# Reading a Nanobody Interface on a Ribosome Hibernation Factor

How does a binder hold a surface where greasy patches sit beside charged side chains? Oily groups must cover the greasy parts without stranding the charges, and polar groups must find partners. That is the problem here. The target is the ribosome hibernation promoting factor from Pseudomonadota, and the binder is a nanobody. Structures and outcomes alike are computed; no assay stands behind them.

Target: MQIPLQVTFRDIEHSDAVETRIREKAEKLQRYYDRIMGCRVVVEMPQRHKHQGKLHSVRIDLTVPGAELVANHTQHEDVYVAIRDAFDAMSRQLEDFARKQRGEVKTHTAPGGR
Starting nanobody: QVKLEESGGGSVQTGGSLRLTCAASGRTSDLDIMGWFRQAPGKEREFVSGITLKNGDTGYADSVKGRFTISRDNAKNTVDLQMNSLKPEDTAIYYCAAIVWLRRRSPGSGSTYWGQGTQVTVSS

Predicted starting complex, target first:
């Protein structure tokens, strides 16, 4: 299964290699949940004007039925590390979301998982 | 606010084709993704296909890949699902979905819109 993916580069040149890595990571998210509606990833370098400000920031918005999950990850000099860390964070959120949706949450008084 | 209206459902024989259309109205400039889900009797709603509206990236469930094609018409604010080589297993209610990136963060919610659904029936 392939999910709709939008990758946006802000204040940084587009890179096919980076986009390919992002698609690979995004497709692996399907291992945690099979009803992903779409994924949006923004890669930016908000401090590129400064000599030591070559830090990348990665934001992931993942849309699933009934919710939007968001991971913002820390700035890093290596864009691939920023991508890895953002997707690792999103994977944890998605796994928690999938666990809750599998009915580990009772109706209105369920312990945990609410 | 966005309203979705599906059309194009109906009954066909195995091997036939149908084209579903979803028309979006309202504040459509903020839509990020449109797509289709389906639900057969006794089964959970499942993803069929989707398209990103800015860059045209498409996605398909494995069960429909190669047979279904999703496309977008920016001038009409519509998304079409061309369904070819239909099988009885494709019988379901097909729902259009549209997703808006959060412009204003609301805790615990994304902005997803659903249509009413349109029936597709494929007979032997």
């Amino acid at each position: 299964m392939q999910i709709p993916l939008q990758v946006t580069f802000r204040d940084i040149e587009h890179s096919d290699a980076v986009e390919t890595r992002i698609r690979e990571k995004a497709e692996k998210l399907q291992r945690y949940y099979d009803r992903i509606m779409g994924c949006r990833v923004v890669v930016e370098m908000p401090q590129r004007h400064k000599h030591q400000g070559k830090l990348h920031s990665v934001r992931i918005d993942l849309t699933v039925p009934g919710a939007e999950l968001v991971a913002n990850h820390t700035q890093h000099e290596d864009v691939y590390v920023a991508i890895r860390d953002a997707f690792d964070a999103m994977s944890r959120q998605l796994e928690d979301f999938a666990r809750k949706q599998r009915g580990e949450v009772k109706t209105h008084t369920a312990p945990g998982g609410r | 606010q966005v309203k979705l209206e599906e059309s194009g459902g109906g009954s066909v024989q195995t091997g036939g084709s149908l084209r579903l259309t979803c028309a979006a109205s309202g504040r459509t400039s903020d839509l990020d993704i449109m797509g289709w889900f389906r639900q057969a009797p006794g089964k959970e709603r499942e993803f069929v296909s989707g398209i990103t509206l800015k860059n045209g990236d498409t996605g398909y469930a494995d069960s429909v890949k190669g047979r279904f094609t999703i496309s977008r018409d920016n001038a009409k604010n519509t998304v079409d699902l061309q369904m070819n080589s239909l099988k009885p297993e494709d019988t379901a209610i097909y729902y259009c979905a549209a997703i808006v990136w959060l412009r204003r963060r609301s805790p615990g919610s994304g902005s997803t819109y659903w249509g009413q659904g349109t029936q597709v029936t494929v007979s032997s």

Both chains are numbered sequentially as shown, not by an antibody scheme. In the starting model, the binder's I33, T52 and F47 lie near the target's N-terminal segment, including P4. Its CDR3 residues I99 and W101 reach M37, R40, D61 and T63, while binder E44 forms a salt bridge with target R35. Each design below is compared with the baseline, meaning the best design so far.

## CDR2 and the far end of CDR3

I'm worried that G to F at position 50, with T to V at position 52, might wreck binding. Should I be?

Result: No, the pair is predicted to improve it. Both positions are in CDR2. G50 only grazes target P4, whereas F50 covers Q2, I3 and P4. V52 touches P4 and L5 lightly, and the whole pose shifts. A likely reason is that a large aromatic ring buries more of this greasy segment, though the two changes are not separated. The baseline now carries F50 and V52.

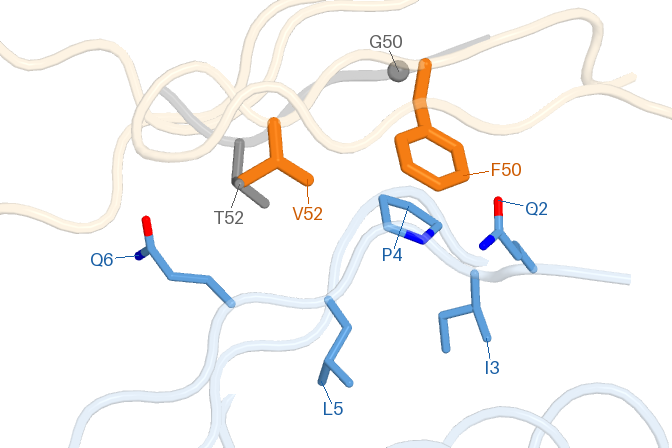
G to F at position 50 and T to V at position 52, with old side chains in gray, new ones in orange and target residues Q2, I3, P4, L5 and Q6 in blue. These views use one predicted model apiece and draw its polar contacts as dashes; the text goes by what most predictions agree on, which may be fewer bonds.

Should a design with F to G at position 50 and S to G at position 111 bind the target worse than the baseline?

Result: Yes, far worse, by prediction. F50 covers Q2, I3 and P4; S111, late in CDR3, has no lasting contact. The new model does not place the binder reliably, so its contacts cannot be read. Losing the ring may matter, but this design cannot say which change does the damage. The baseline stays.

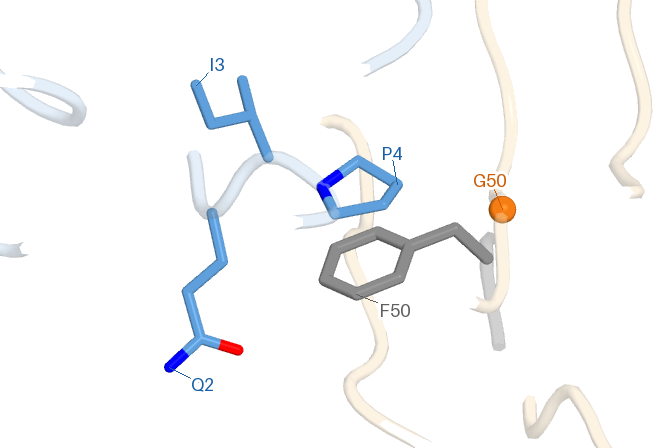
F to G at position 50, beside target residues Q2, I3 and P4.

Should S to G at position 111, made alone, be considered a gain-of-binding change?

Result: No, it is predicted to lose binding, and by a large margin. S111 makes no lasting contact in the baseline, and the changed design again has no trustworthy pose. The contacts therefore don't explain the loss. Glycine's extra flexibility may unsettle the loop. This one change is enough to spoil the prediction, so the previous design says little about F50. The baseline stays.

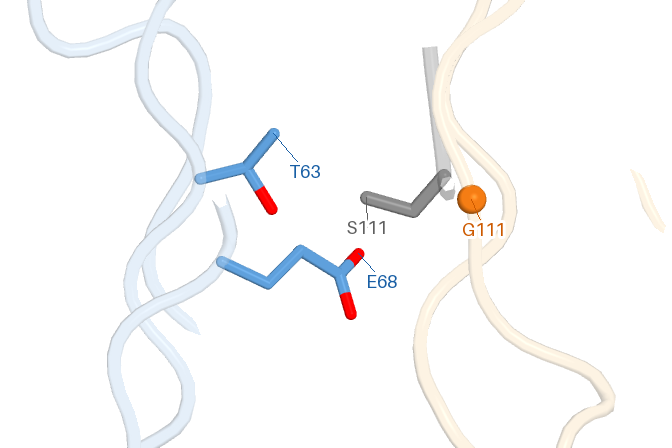
S to G at position 111, near target residues T63 and E68.

Does D to N at position 57 hurt or help the binder's predicted binding?

Result: It hurts, and severely. D57 is in CDR2, where its negative charge pairs with target R23 in a salt bridge. Asparagine is similar in size but neutral, so it cannot keep that bridge, which may contribute to the loss. The model gives no dependable pose to check this against. The baseline keeps D57.

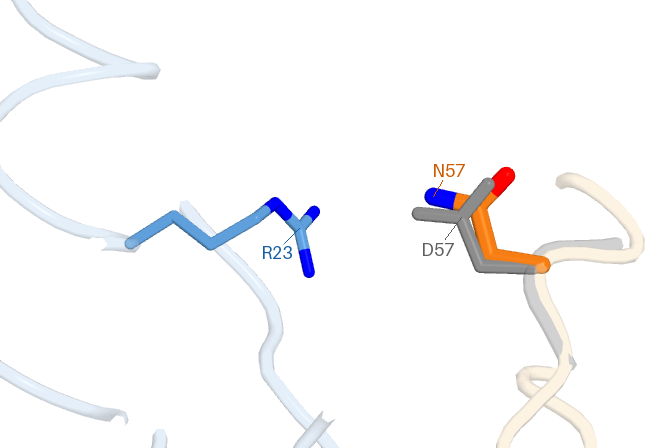
D to N at position 57, laid onto the earlier design's pose, with target residue R23.

Does a design combining I to V at position 33, D to N at position 57 and T to Q at position 112 gain or lose affinity?

Result: It is predicted to gain affinity. V33, in CDR1, still rests on P4. N57 loses the bridge to R23 and finds no lasting replacement. In CDR3, T112 touches only M37, while Q112 reaches M37 and P65 and its side chain hydrogen-bonds to the backbone of V64, G66 and A67. The longer, polar glutamine plausibly helps, but the changes are not separated. The same D57 change fares badly alone, so its effect seems to depend on its surroundings. All three changes enter the baseline.

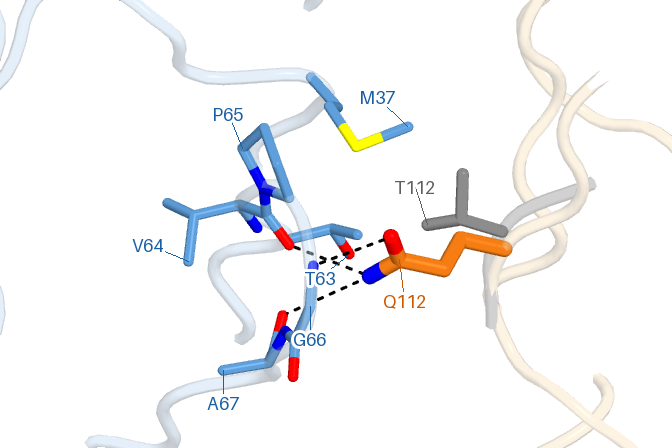
T to Q at position 112, with target residues M37, T63, V64, P65, G66 and A67.

## The CDR3 loop over the charged strands

I'm worried that L to P at position 102 might wreck binding. Should I be?

Result: No, the model expects it to strengthen binding. L102 has only slight contact with target R40. P102 sits against D61, and its backbone hydrogen-bonds to R40. Nearby, binder R104 now lies along target R10 despite their like charges, while S111 gives up a hydrogen bond to E68. Proline's restricted backbone may help hold the loop in place. P102 joins the baseline.

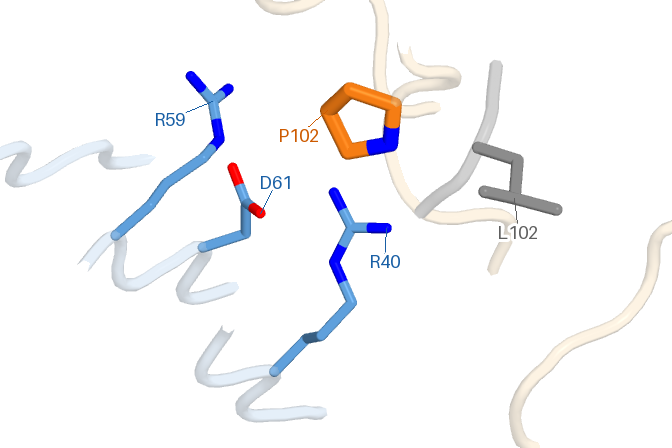
L to P at position 102, with the old binder laid onto the new pose and target residues R40, R59 and D61.

Should a design with T to D at position 58, P to W at position 102 and P to R at position 107 bind worse than the baseline?

Result: Yes, it is predicted to bind worse. W102 keeps the backbone hydrogen bond to R40 and spreads over V42, R59 and D61. D58 still only brushes Q2, and R107 has no lasting contact. Elsewhere, V52 loses P4 and Q112 loses P65. More contact at position 102 does not rescue the design, and the contacts don't single out a culprit. The baseline stays.

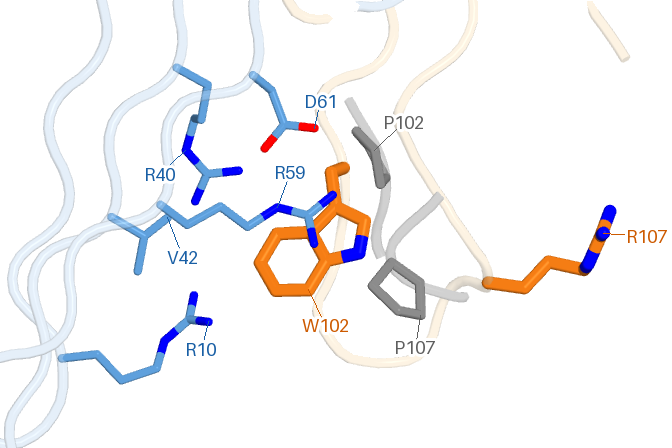
P to W at position 102 and P to R at position 107, with target residues R10, R40, V42, R59 and D61.

Should R to L at position 104, P to D at position 107 and G to S at position 110 be considered a gain-of-binding set?

Result: No, predicted binding is about the same. R104 lies against R10, a target residue of like charge; L104 instead touches T8, R10 and V42. D107 makes slight contact with R59, and S110 gains a hydrogen bond to T63. But binder R105 moves beside R10, so a clash of like charges remains. Gains and costs may cancel. The baseline stays.

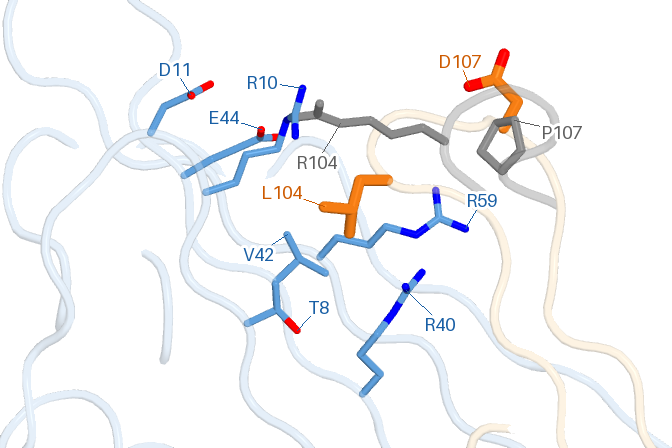
R to L at position 104 and P to D at position 107, with target residues T8, R10, D11, R40, V42, E44 and R59.

## The base of CDR3, with CDR2 in view

Does I to V at position 99 hurt or help predicted binding?

Result: It helps. I99, early in CDR3, touches M37, G38 and T63; V99 keeps M37 and T63. Other contacts appear: K54 against Q6, and backbone hydrogen bonds from G108 to R59 and from Q112 to E68. P102 loses its contact with D61. The slightly smaller side chain may let the surrounding loop settle better. V99 joins the baseline.

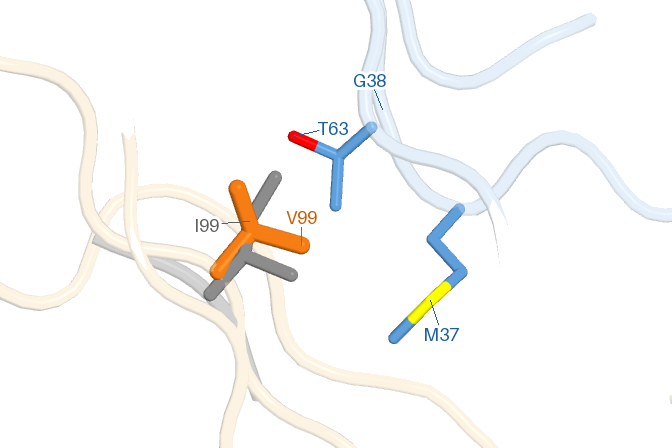
I to V at position 99, with target residues M37, G38 and T63.

Does a design with D to Q at position 32, F to N at position 50 and G to L at position 108 gain or lose affinity?

Result: It is predicted to lose a great deal. Q32 brushes Q6 much as D32 does. N50 keeps P4 but gives up Q2 and I3, and L108 loses the backbone hydrogen bond to R59. Asparagine is smaller and more polar than phenylalanine, a plausible handicap on this greasy segment, although the changes come together. The baseline stays.

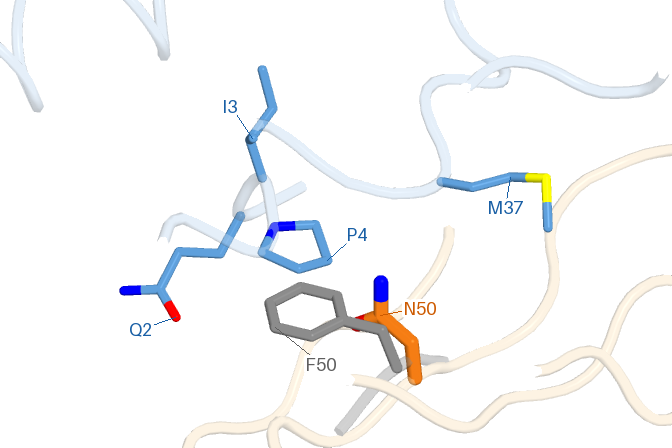
F to N at position 50, with target residues Q2, I3, P4 and M37.

I'm worried that F to P at position 50 might wreck binding. Should I be?

Result: Yes, binding is predicted to be far worse. P50 still meets P4 but not Q2 or I3. The contacts from K54 to Q6, G108 to R59 and Q112 to T63 also go. New ones, P102 against D61 and a salt bridge from binder R104 to target E44, don't compensate. Proline is greasy but much smaller than phenylalanine and has no aromatic ring, which may be why. The baseline keeps F50.

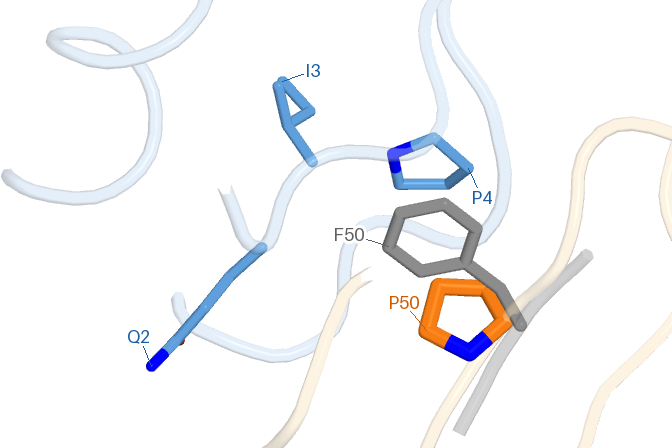
F to P at position 50, with target residues Q2, I3 and P4.

Should a design with V to G at position 99 bind worse than the baseline?

Result: Yes, far worse, by prediction. V99 fills space against M37 and T63. Glycine has no side chain to do so, a likely reason for the loss, though the new pose is too uncertain to show it. The baseline keeps V99.

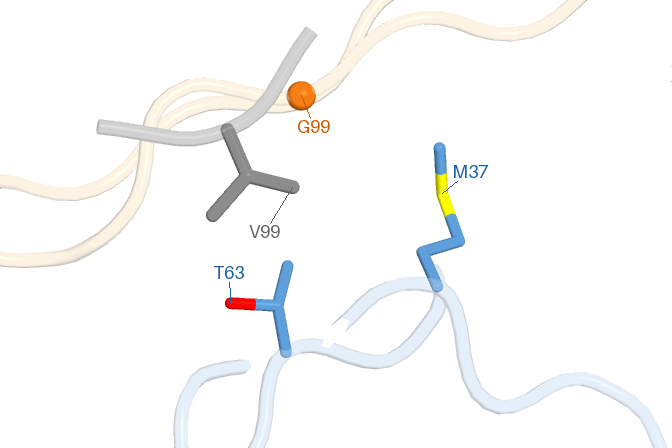
V to G at position 99, with target residues M37 and T63.

Should A to I at position 97 be considered a gain-of-binding change?

Result: No, it is predicted to lose binding heavily. A97, at the start of CDR3, scarcely meets M37, while I97 makes fuller contact. Yet K54 loses Q6, G108 loses R59 and Q112 loses its backbone hydrogen bond to E68. The added bulk may disturb more than it gains. The baseline keeps A97.

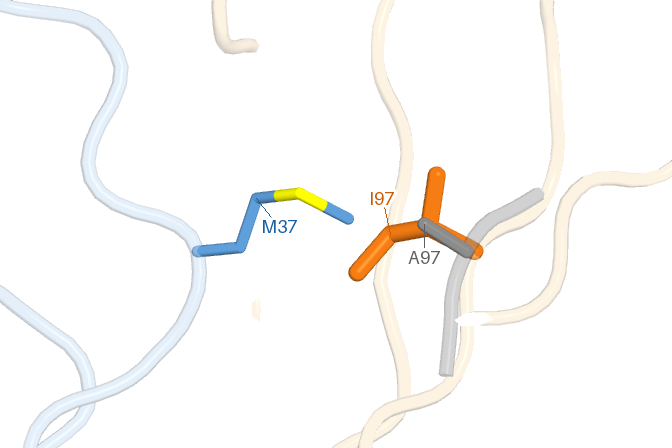
A to I at position 97, with target residue M37.

Does the set F to Y at position 50, V to S at position 99 and P to D at position 102 hurt or help predicted binding?

Result: It hurts, by a wide margin. The baseline has F50 over Q2, I3 and P4, V99 against M37 and T63, and P102 bonded through its backbone to R40. None of this can be traced in the new model, whose pose is unreliable. All three replacements are more polar, which may suit the greasy contacts poorly, but no single change can be blamed. The baseline stays.

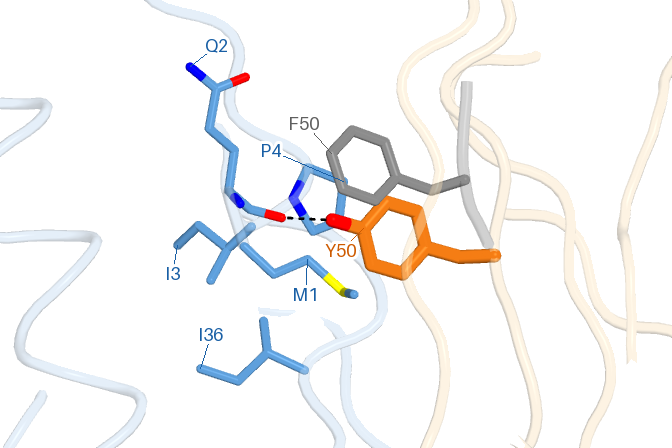
F to Y at position 50, with target residues M1, Q2, I3, P4 and I36.

Does a design with V to I at position 99, G to L at position 108 and S to P at position 109 gain or lose affinity?

Result: It is predicted to lose affinity. I99 still touches M37 and T63, L108 keeps the backbone hydrogen bond to R59, and P109 stays against E68. There are even new contacts, from W101 to T63 and from binder R104 to D11. The contacts don't explain the drop, though it agrees with the earlier preference for valine over isoleucine. The baseline stays.

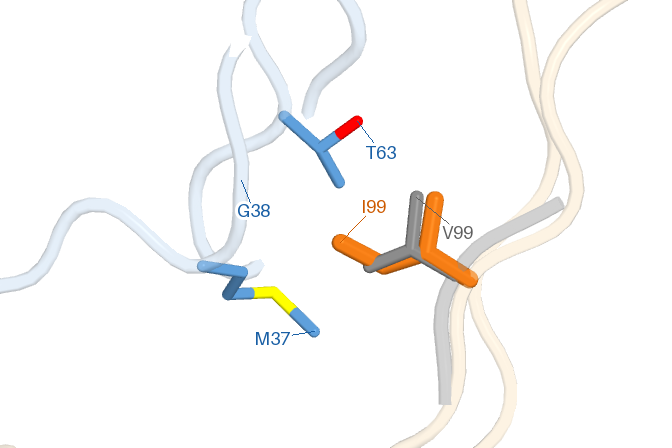
V to I at position 99, with target residues M37, G38 and T63.

I'm worried that V to P at position 99, G to L at position 108 and G to D at position 110 might wreck binding. Should I be?

Result: Yes, predicted binding falls sharply. V99 sits on M37 and T63, G108 bonds to R59 through its backbone, and G110 lies close to E68. D110 would put a second negative charge near E68, one possible reason, but the pose is not dependable and the changes are not separated. The baseline stays.

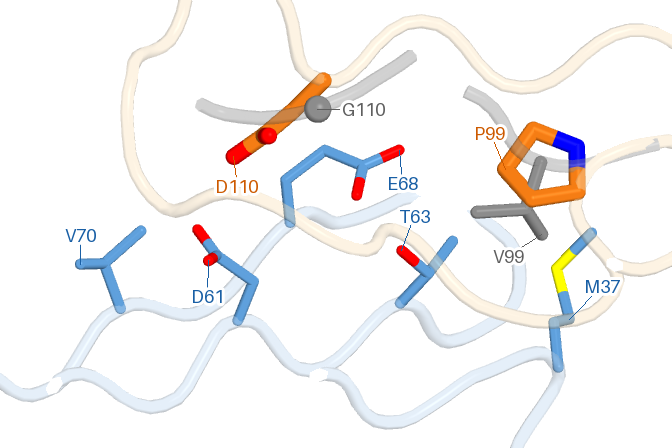
V to P at position 99 and G to D at position 110, laid onto the earlier design's pose, with target residues M37, D61, T63, E68 and V70.

Should a design with F to L at position 50 bind worse than the baseline?

Result: Yes, much worse, by prediction. L50 touches P4 and M37 but leaves Q2 and I3. N57 and D62 gain hydrogen bonds to the backbone of L5 and M1, and P102 regains D61, yet K54, G108 and Q112 lose contacts with Q6, R59 and T63. Leucine is greasy but lacks the broad aromatic ring, which may be what this spot favors. The baseline keeps F50.

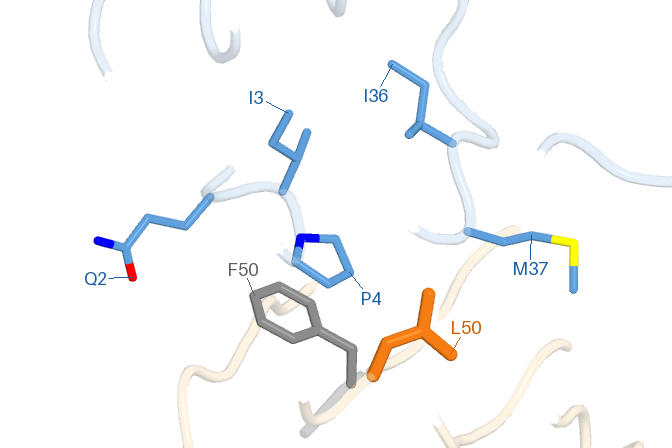
F to L at position 50, with target residues Q2, I3, P4, I36 and M37.

The best design overall is therefore the one completed by I to V at position 99. It is predicted to bind far better than the start and carries V33, F50, V52, N57, V99, P102 and Q112.

Final nanobody: QVKLEESGGGSVQTGGSLRLTCAASGRTSDLDVMGWFRQAPGKEREFVSFIVLKNGNTGYADSVKGRFTISRDNAKNTVDLQMNSLKPEDTAIYYCAAVVWPRRRSPGSGSQYWGQGTQVTVSS

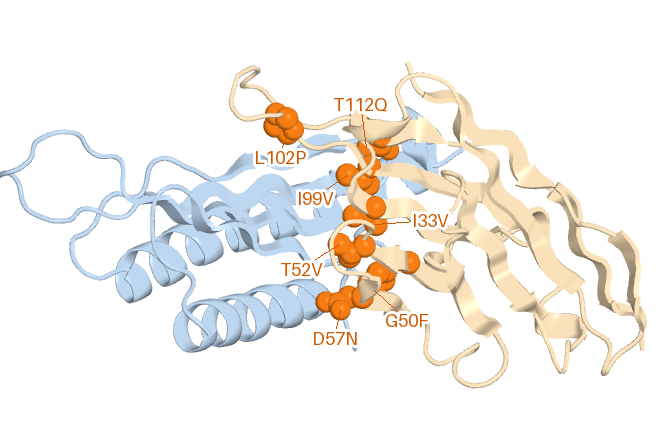
The whole final complex, with the target in pale blue, the binder in pale orange and the side chains that differ from the start as orange spheres.

## What this target wants from a binder

The predictions favor a large, greasy aromatic at binder position 50, laid over target Q2, I3 and P4. Proline and leucine each fail there alone; glycine, asparagine and tyrosine fail only in company, so their own effects are less certain. V33 and V52 add small greasy contacts with P4, but neither is tested alone.

Position 99 favors a compact, greasy side chain against M37 and T63. Valine beats isoleucine, and glycine is much worse. Serine and proline appear only in failing groups. Nearby, position 97 favors staying small.

Position 112 appears to suit a long polar side chain that can reach the backbone of V64, G66 and A67, though glutamine arrives with two other changes. At position 102, proline beats leucine, while tryptophan and aspartate appear only in groups that do worse. Position 104 seems more tolerant, since leucine there belongs to a neutral group.

What to avoid? Glycine at position 111 is costly even though the serine it replaces has no lasting contact when the change is tried. Position 57 calls for caution: asparagine is harmful in one setting and accepted in another. Above all, extra contacts alone don't promise better predicted binding; a change must also leave the rest of the interface in place.